# Designing a minibinder for a Streptomyces jelly roll protein

A tryptophan in a surface loop marks this site on the target, a glycosylhydrolase-like jelly roll fold domain-containing protein from Streptomyces. The binder is a helical protein of 82 residues. All structures and outcomes here are computed, and none has been measured.

Target sequence: MYRAAKDGVRVPLDLEPYQTAVVVVRGGHRERPHLTESTVPVLSVERHGPVLRATVEASEAGTHRLVGTDGGHRYHGTVRVDDPLAPVPVDGDWRLTFEREGAQPVTAPLGSWTEHDALFSGSGTYTTDIDVDAVRLRDRRVLLDLGDVRDVAEVTVNGTVLPPLLWAPFVADVTGHVTAGRNTLRVRVANTLSNERKKPLPSGLLGPVTLRFRRRTTVELRRA

Starting binder: QEFDFERYLERFKKLAKKIMHRPSKGSSEKERKEDIQEVKDFFEEFKESLEESGDDDFNEKFEVLKEFVVKIFIALAFSRKQ

Here is the predicted structure of the unmutated complex.
Amino acid sequence: MYRAAKDGVRVPLDLEPYQTAVVVVRGGHRERPHLTESTVPVLSVERHGPVLRATVEASEAGTHRLVGTDGGHRYHGTVRVDDPLAPVPVDGDWRLTFEREGAQPVTAPLGSWTEHDALFSGSGTYTTDIDVDAVRLRDRRVLLDLGDVRDVAEVTVNGTVLPPLLWAPFVADVTGHVTAGRNTLRVRVANTLSNERKKPLPSGLLGPVTLRFRRRTTVELRRA
Amino acid sequence: QEFDFERYLERFKKLAKKIMHRPSKGSSEKERKEDIQEVKDFFEEFKESLEESGDDDFNEKFEVLKEFVVKIFIALAFSRKQ
């Protein structure tokens, strides 16, 4: 077992009077490869022979620059992302149905459900459809950003229920669930009990709701 | 030594994530009861630590804790009404 220190490493060594140990110290100190500068989020960095290989996730098209190190050398790389990555707003009307007996659906732009029933506590379901071009889905991680939610949300995409969201950021990974063409989104929202009977507070899916795209790709970094 | 509310809250969030990402197919009523009990046990541990800390903000922090528990149980109820 060893521990790195800022001027070397510390290695415990335990010898009895008649024992001998040979400690071989290899020259140079190398850190695990990592990036020191990047215009994009980095998922991993590995050594690949004389280069470093980084997996990154771009949210914008354009040329992205990376700088890395292995403790001994400095490495540089760039990658160009040409794919359309602009977010797609989900900004039409939604059908809101409260989960109470006799409730009638309401079709409206997003907003607090207190605008429809100021004292309601419980759950409501927001439903809408979106069209997505196939070009936006190729080699992408796709995120549904719900914006502001009061207070708990559960997303269903094309009939598949995703894990609930309990705190900000209210973002669901919908990769593989959103398909080319028409998609049905359902967002079930519940407010908490703590404020229901005393005064109305903003509740529901407040938005803005946005479909966001992340292009995952690899970049080789070469020694400078 | 010092009570760290944010670290306890992060531990609670990790528990919630574990429960929320459990596959619902094949899940038993036994697993659900165990998850509920684990949440209750952690809530009591968190509450007791907050009480013992003597924190001047006990009431405010306890409301946050209670709200978080409510959110977990709401999420569990979502899975039963699918």

Initially, the binder's first helix meets the target's loop residues Trp167, Leu166, Pro164 and Pro163. Its third helix crosses that loop and reaches strands bearing Val152, Glu154, Arg188 and Ala190. Each step mutates the parent sequence, meaning the best binder so far, and is compared with it. Residues numbered above 82 always belong to the target.

1. What does Lys13Trp + Lys17Phe + Ile72Met do? Predicted binding is far weaker. Both first-helix lysines lie against Trp167 in the parent, and third-helix Ile72 meets Leu166. Aromatic rings can stack with tryptophan, but this variant finds no reliable placement, so its contacts cannot show why it loses.

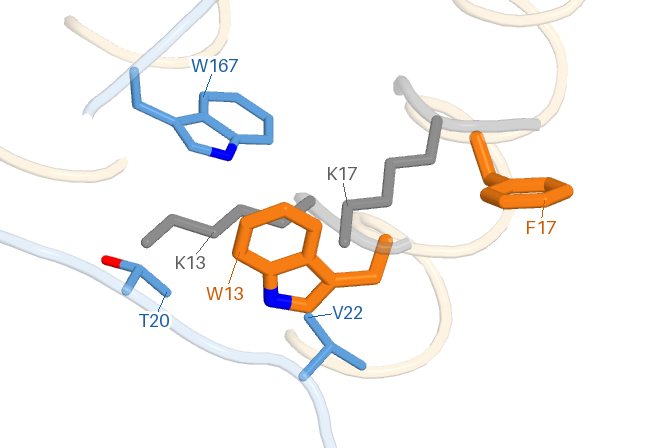
Lys13Trp and Lys17Phe near target Thr20, Val22 and Trp167, with old side chains gray, new ones orange and target residues blue. These views use one predicted model apiece and draw its polar contacts as dashes; the discussion ignores those that don't recur across predictions.

2. How does Lys71Arg + Phe78Met, in the third helix, compare? The modelled interface is about as good, and the parent stays. Arg71 keeps the lysine's hydrogen bond to the Leu166 backbone and adds a salt bridge with Asp151, but loses Thr192. Met78 trades the ring's packing on Glu154 and Ala190 for Val152 and a backbone hydrogen bond to Arg188. Gains and losses may cancel.

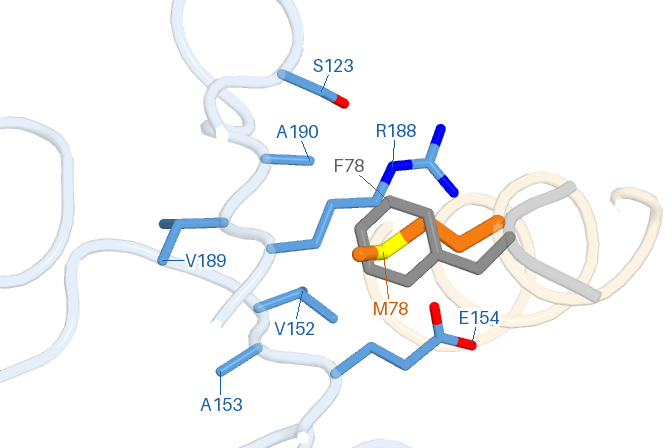
Phe78Met beside target Val152, Glu154, Arg188 and Ala190.

3. What follows from Lys13Val + Lys17Val + Lys81Trp? The variant underperforms badly in silico. Replacing Lys81, at the third helix's end, removes a like charge near Arg188, yet no dependable complex emerges. Short, branched valines may reach Trp167 poorly and are also weak helix formers.

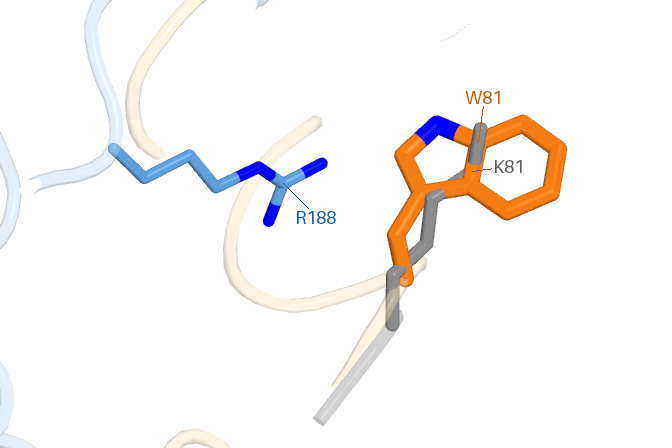
Lys81Trp beside target Arg188.

4. Does Ile72Val + Ala75Val help? No, the modelled interface deteriorates. The shorter Val72 only grazes Leu166, while Val75 meets Pro164 and Leu166 as alanine did. Lost packing at 72 or extra bulk at 75 may outweigh new contacts elsewhere, including those with target Tyr18.

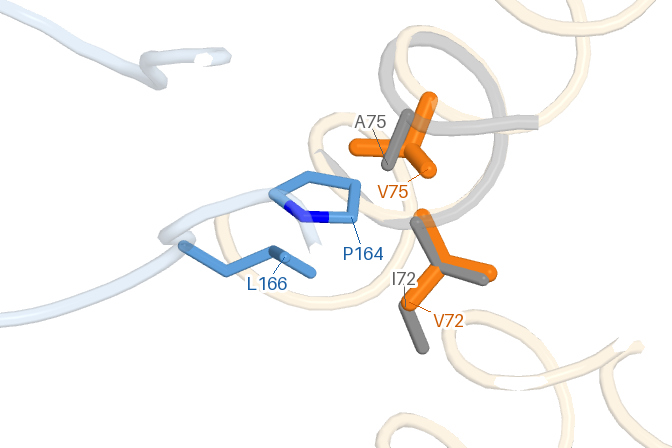
Ile72Val and Ala75Val with target Pro164 and Leu166.

5. How does Lys13Glu + Ala16Arg + Ala75Phe fare? It is far inferior by the score, and its position on the target is uncertain. First-helix Ala16 sits against Trp167, and Ala75 against Pro164 and Leu166. Large replacements could crowd both spots, though the charge reversal at 13 may also matter.

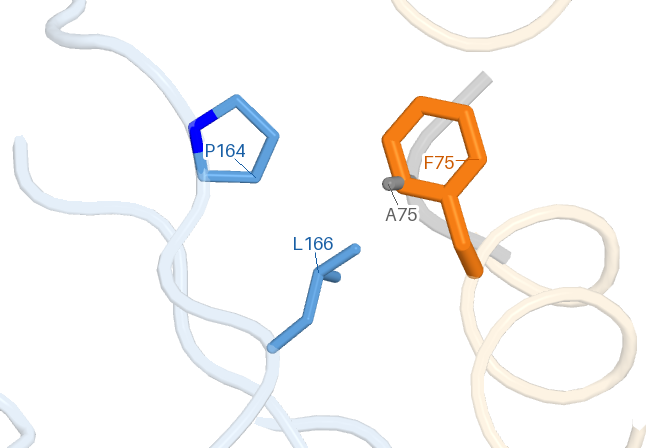
Ala75Phe with target Pro164 and Leu166.

6. What happens with Val70Asp + Ala75Gly? Predicted binding is stronger, and this becomes the parent sequence. Asp70 gives up valine's contact with Thr192, Gly75 only brushes Pro164 and Leu166, and Lys71 loses its hydrogen bond. However, Phe78 gains Val152 and Ala153. Removing bulk may let the third helix settle against the strands, although neither mutation is tested alone.

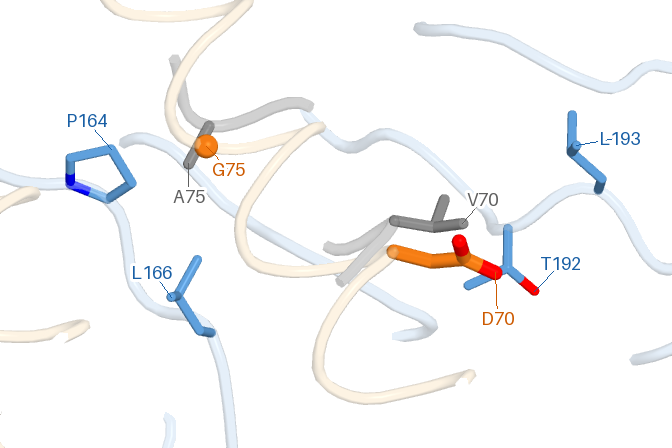
Val70Asp and Ala75Gly with target Pro164, Leu166 and Thr192.

7. What is the effect of Lys13Met + Lys17Leu + Phe78Tyr? The modelled interface deteriorates sharply, leaving no credible binding arrangement. The side chains facing Trp167 lose their charges, and the ring lying across the strands gains a hydroxyl that may be hard to accommodate. The effects cannot be separated.

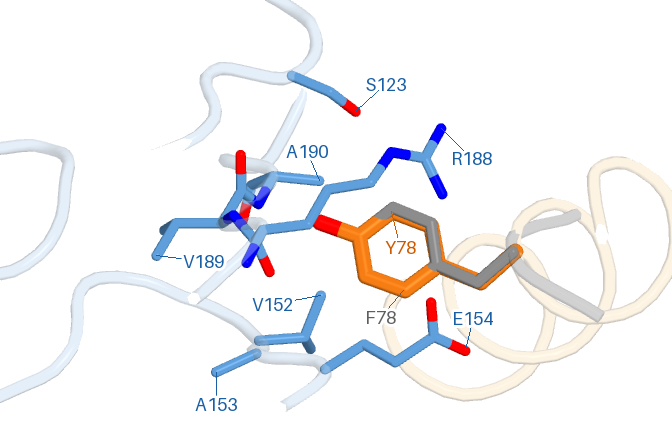
Phe78Tyr among target Val152, Ala153, Glu154, Arg188 and Ala190.

8. Where does Lys13Phe + Gly75Leu + Phe78Val lead? It underperforms the parent in silico. Phe13 still meets Trp167 and Leu75 packs against Pro164 and Leu166, but the binder shifts. Val78 retains only Ala190 from the ring's broad footprint, adding a backbone hydrogen bond to Arg188. Filling the loop contact apparently does not repay the lost strand coverage.

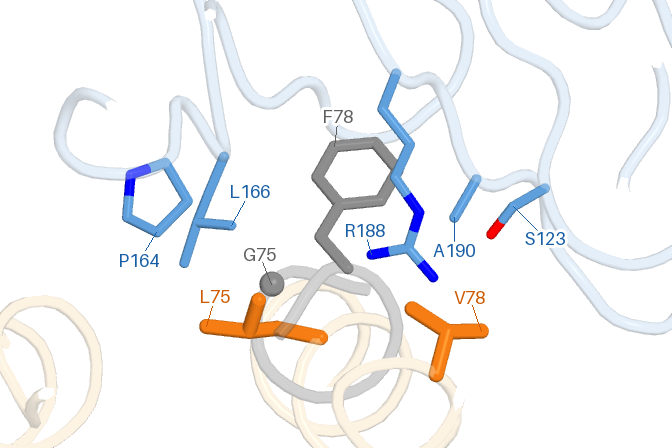
Gly75Leu and Phe78Val near target Pro164, Leu166, Arg188 and Ala190, with the parent overlaid on the variant.

9. What comes of Lys13Ile + Lys14Ser + Lys71Trp? Expected binding is much weaker, with no trustworthy placement. First-helix Lys14 has no lasting target contact, whereas Lys13 meets Trp167 and Lys71 meets Val152. A rigid indole may fit poorly where flexible lysine lies, near the acidic Asp151.

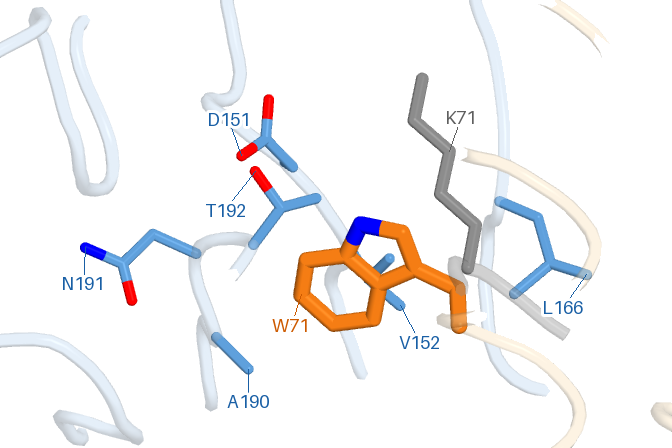
Lys71Trp, overlaid on the parent complex, near target Asp151, Val152, Leu166 and Thr192.

10. Is Lys13Leu + His21Tyr + Ile72Tyr an advance? No, it is markedly inferior by the score. In the parent, first-helix His21 rests on Pro163 and Ile72 just reaches Leu166. Larger rings might crowd this loop, but the complex is too uncertain to tell, and Lys13 changes too.

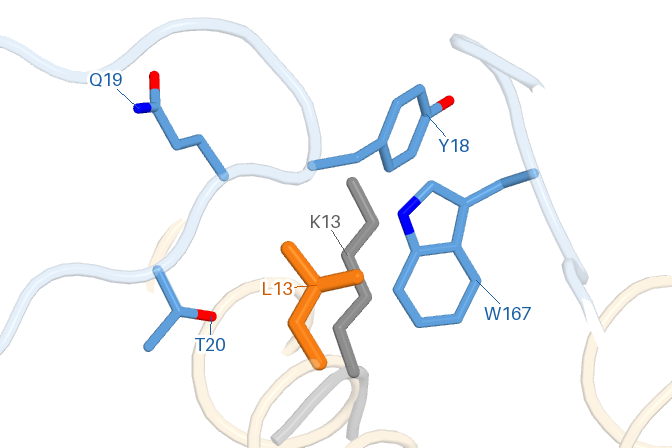
Lys13Leu, overlaid on the parent complex, near target Tyr18, Gln19, Thr20 and Trp167.

11. How does Phe68Met + Ser79Ala + Lys81Ser, all in the third helix, perform? The modelled interface improves, and all three mutations carry forward. Ser81 hydrogen-bonds to Arg188, plausibly replacing repulsion with attraction. Met68 preserves contact with Trp167, which gains Ile72 as a partner and loses Lys17. Position 79 moves from grazing Pro164 to grazing Glu154, and Gln82 regains its contacts with Glu154 and Val161.

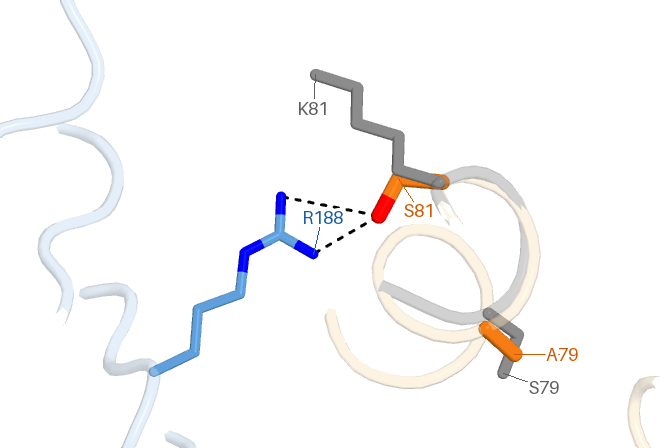
Lys81Ser and Ser79Ala near target Arg188.

12. What does Lys13Asp + Ala16Asn + Phe78Val bring? Predicted binding is far weaker, and no convincing complex forms. The parent's Lys13 lies on Trp167 and hydrogen-bonds to the backbone of target Tyr18. Aspartate and asparagine probably suit the tryptophan's face poorly, while valine offers less surface to the strands.

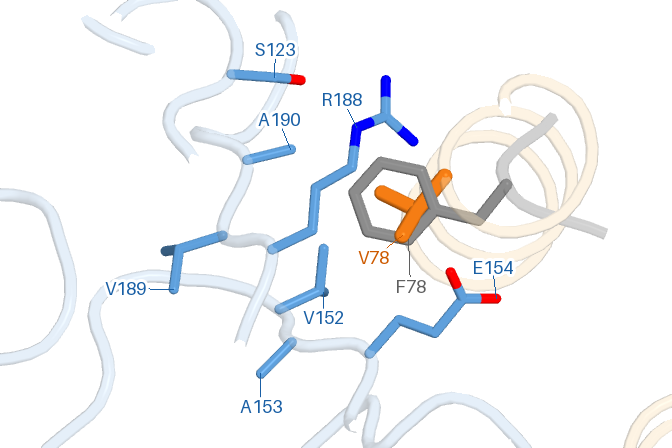
Phe78Val with target Val152, Glu154, Arg188 and Ala190.

13. What about Ile72Leu + Ile74Pro + Gly75Ala? This variant underperforms severely in silico and has no well-defined placement. In the parent, Ile72 meets Trp167, Ile74 meets Val152 and Thr192, and Gly75 skims the loop. Proline is the likeliest cause, since it interrupts helical hydrogen bonding, but it is not isolated.

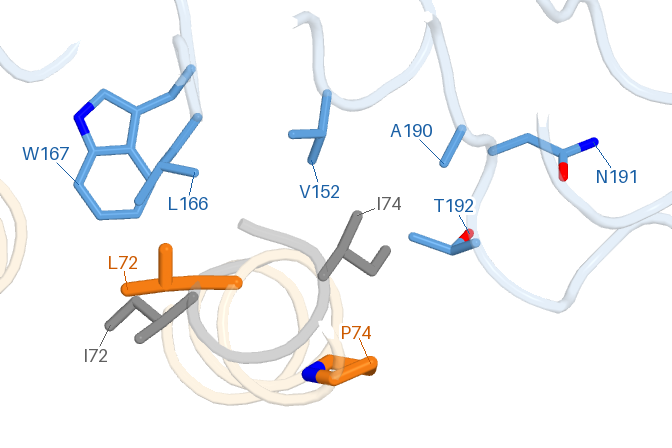
Ile72Leu and Ile74Pro, overlaid on the parent complex, near target Val152, Leu166, Trp167 and Thr192.

14. How does the binder respond to Lys71Tyr + Phe78Asp + Gln82Trp? Its modelled interface deteriorates greatly, and its location becomes uncertain. Asp78 would put a negative charge beside Val152 and the acidic Glu154. The bulky rings may also disturb Lys71's contact with Asp151 and terminal Gln82's hydrogen bond to Glu154.

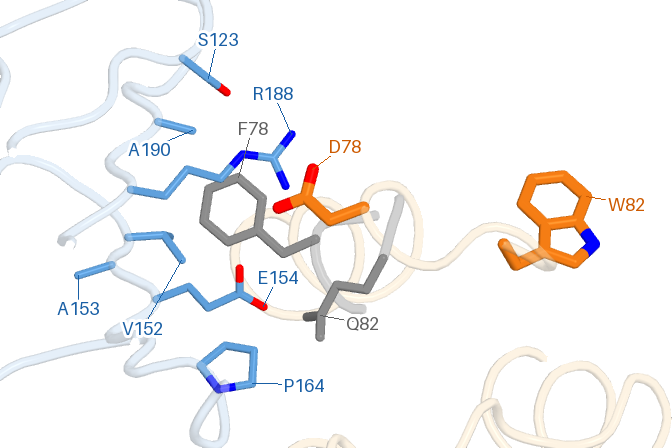
Phe78Asp and Gln82Trp, overlaid on the parent complex, near target Val152, Glu154 and Arg188.

15. What results from Asn59Asp + Phe78Met? Predicted binding is essentially unchanged, so the parent remains. Position 59, in the third helix, makes no consistent target contact either way. Met78 keeps the ring's partners except Ala153 and adds a backbone hydrogen bond to Arg188, suggesting that a long nonpolar chain can substitute here.

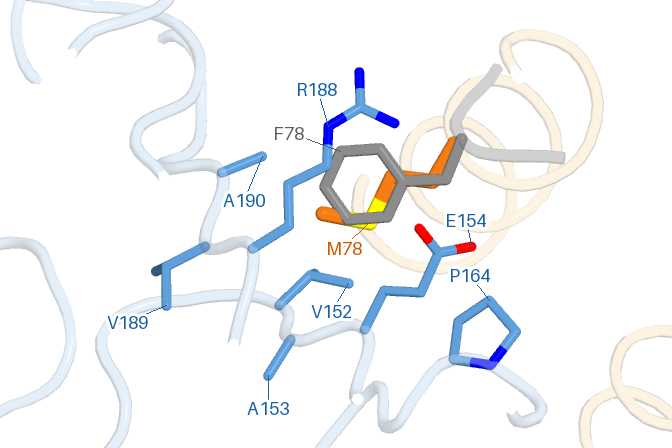
Phe78Met with target Val152, Glu154, Arg188, Val189 and Ala190.

16. How does Lys13Glu + Phe78Met + Ala79Phe compare? It is much inferior by the score. The binder shifts, and Phe79 occupies much of Phe78's former patch while Met78 moves toward Gly122. Glu13 hardly reaches Trp167, and the hydrogen bonds from Lys13, Ser81 and Gln82 vanish. Since Met78 is tolerated elsewhere, the other two mutations are likelier causes.

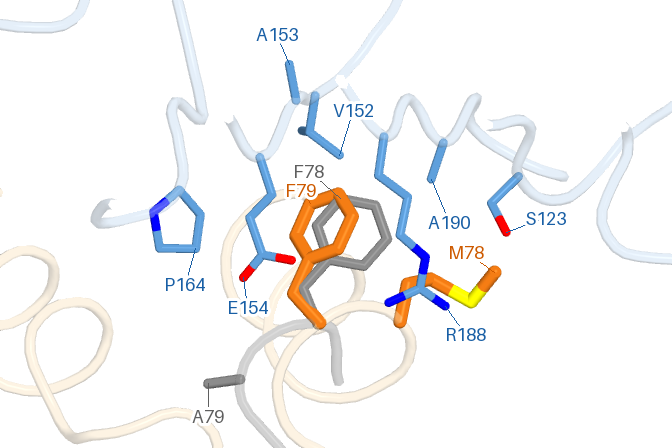
Phe78Met and Ala79Phe near target Val152, Glu154, Pro164 and Arg188.

17. What does Met20Val + His21Phe + Phe78Val do? Expected binding is much weaker, with no reliable complex to inspect. The parent's first-helix Met20 spans Pro164 and Leu166, beside His21 on Pro163. Valines at 20 and 78 may strip packing from loop and strands together, while Phe21's role is unclear.

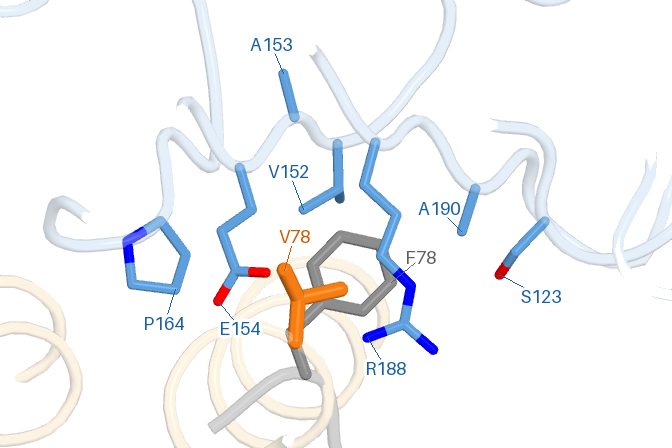
Phe78Val, overlaid on the parent complex, near target Val152, Glu154, Arg188 and Ala190.

18. What follows from Ser24Thr + Leu76Ile + Gln82His? The variant outperforms the parent in silico and replaces it. Loop position 24 and third-helix position 76 have no lasting target contact before or after. His82 keeps the Glu154 hydrogen bond and Val161 contact, and also packs against Glu154, while Ile74 gains Ala190. The histidine ring may contribute, but indirect effects of the other mutations remain possible.

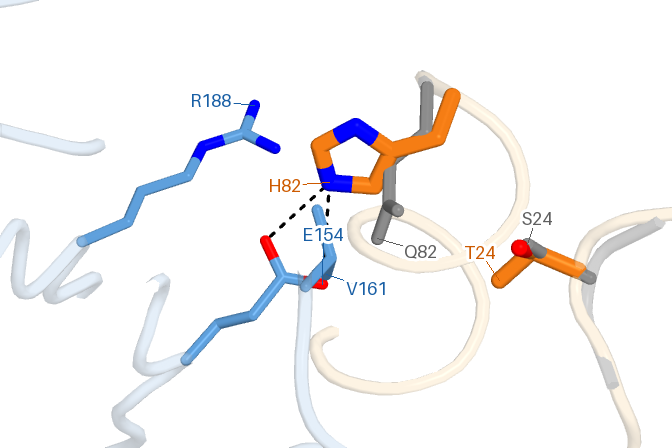
Gln82His and Ser24Thr, with target Glu154, Val161 and Arg188.

The best design combines steps 6, 11 and 18. It is modelled with confidence, and its predicted binding is far stronger than the starting binder's.

Final binder: QEFDFERYLERFKKLAKKIMHRPTKGSSEKERKEDIQEVKDFFEEFKESLEESGDDDFNEKFEVLKEMVDKIFIGIAFARSH

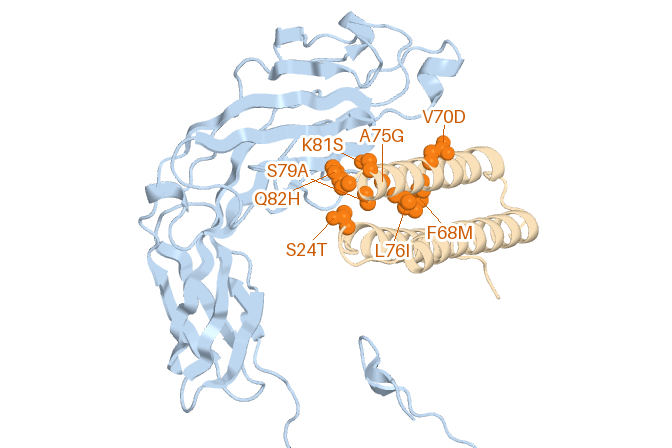
The final complex, with the target pale blue, the binder pale orange and side chains that differ from the start as orange spheres.

The predictions favor surrounding target Trp167 with binder Lys13, a small Ala16, and nonpolar Met68 and Ile72. Every variant replacing Lys13 loses ground, though always alongside other mutations. Met20 and His21 cover the neighboring loop, with Gly75 leaving room beside it. Across the strands, the predictions favor a long, positive side chain at 71 near Asp151, nonpolar Ile74, and phenylalanine or methionine at 78 over Val152 and Ala190. At the binder's end, they favor hydrogen-bonding partners: Ser81 for Arg188 and His82 for Glu154.

The combinations tested argue against bulk at 16, 75 or 79, aromatic rings at 71, short or acidic side chains at 78, proline within the third helix, and a positive charge beside Arg188.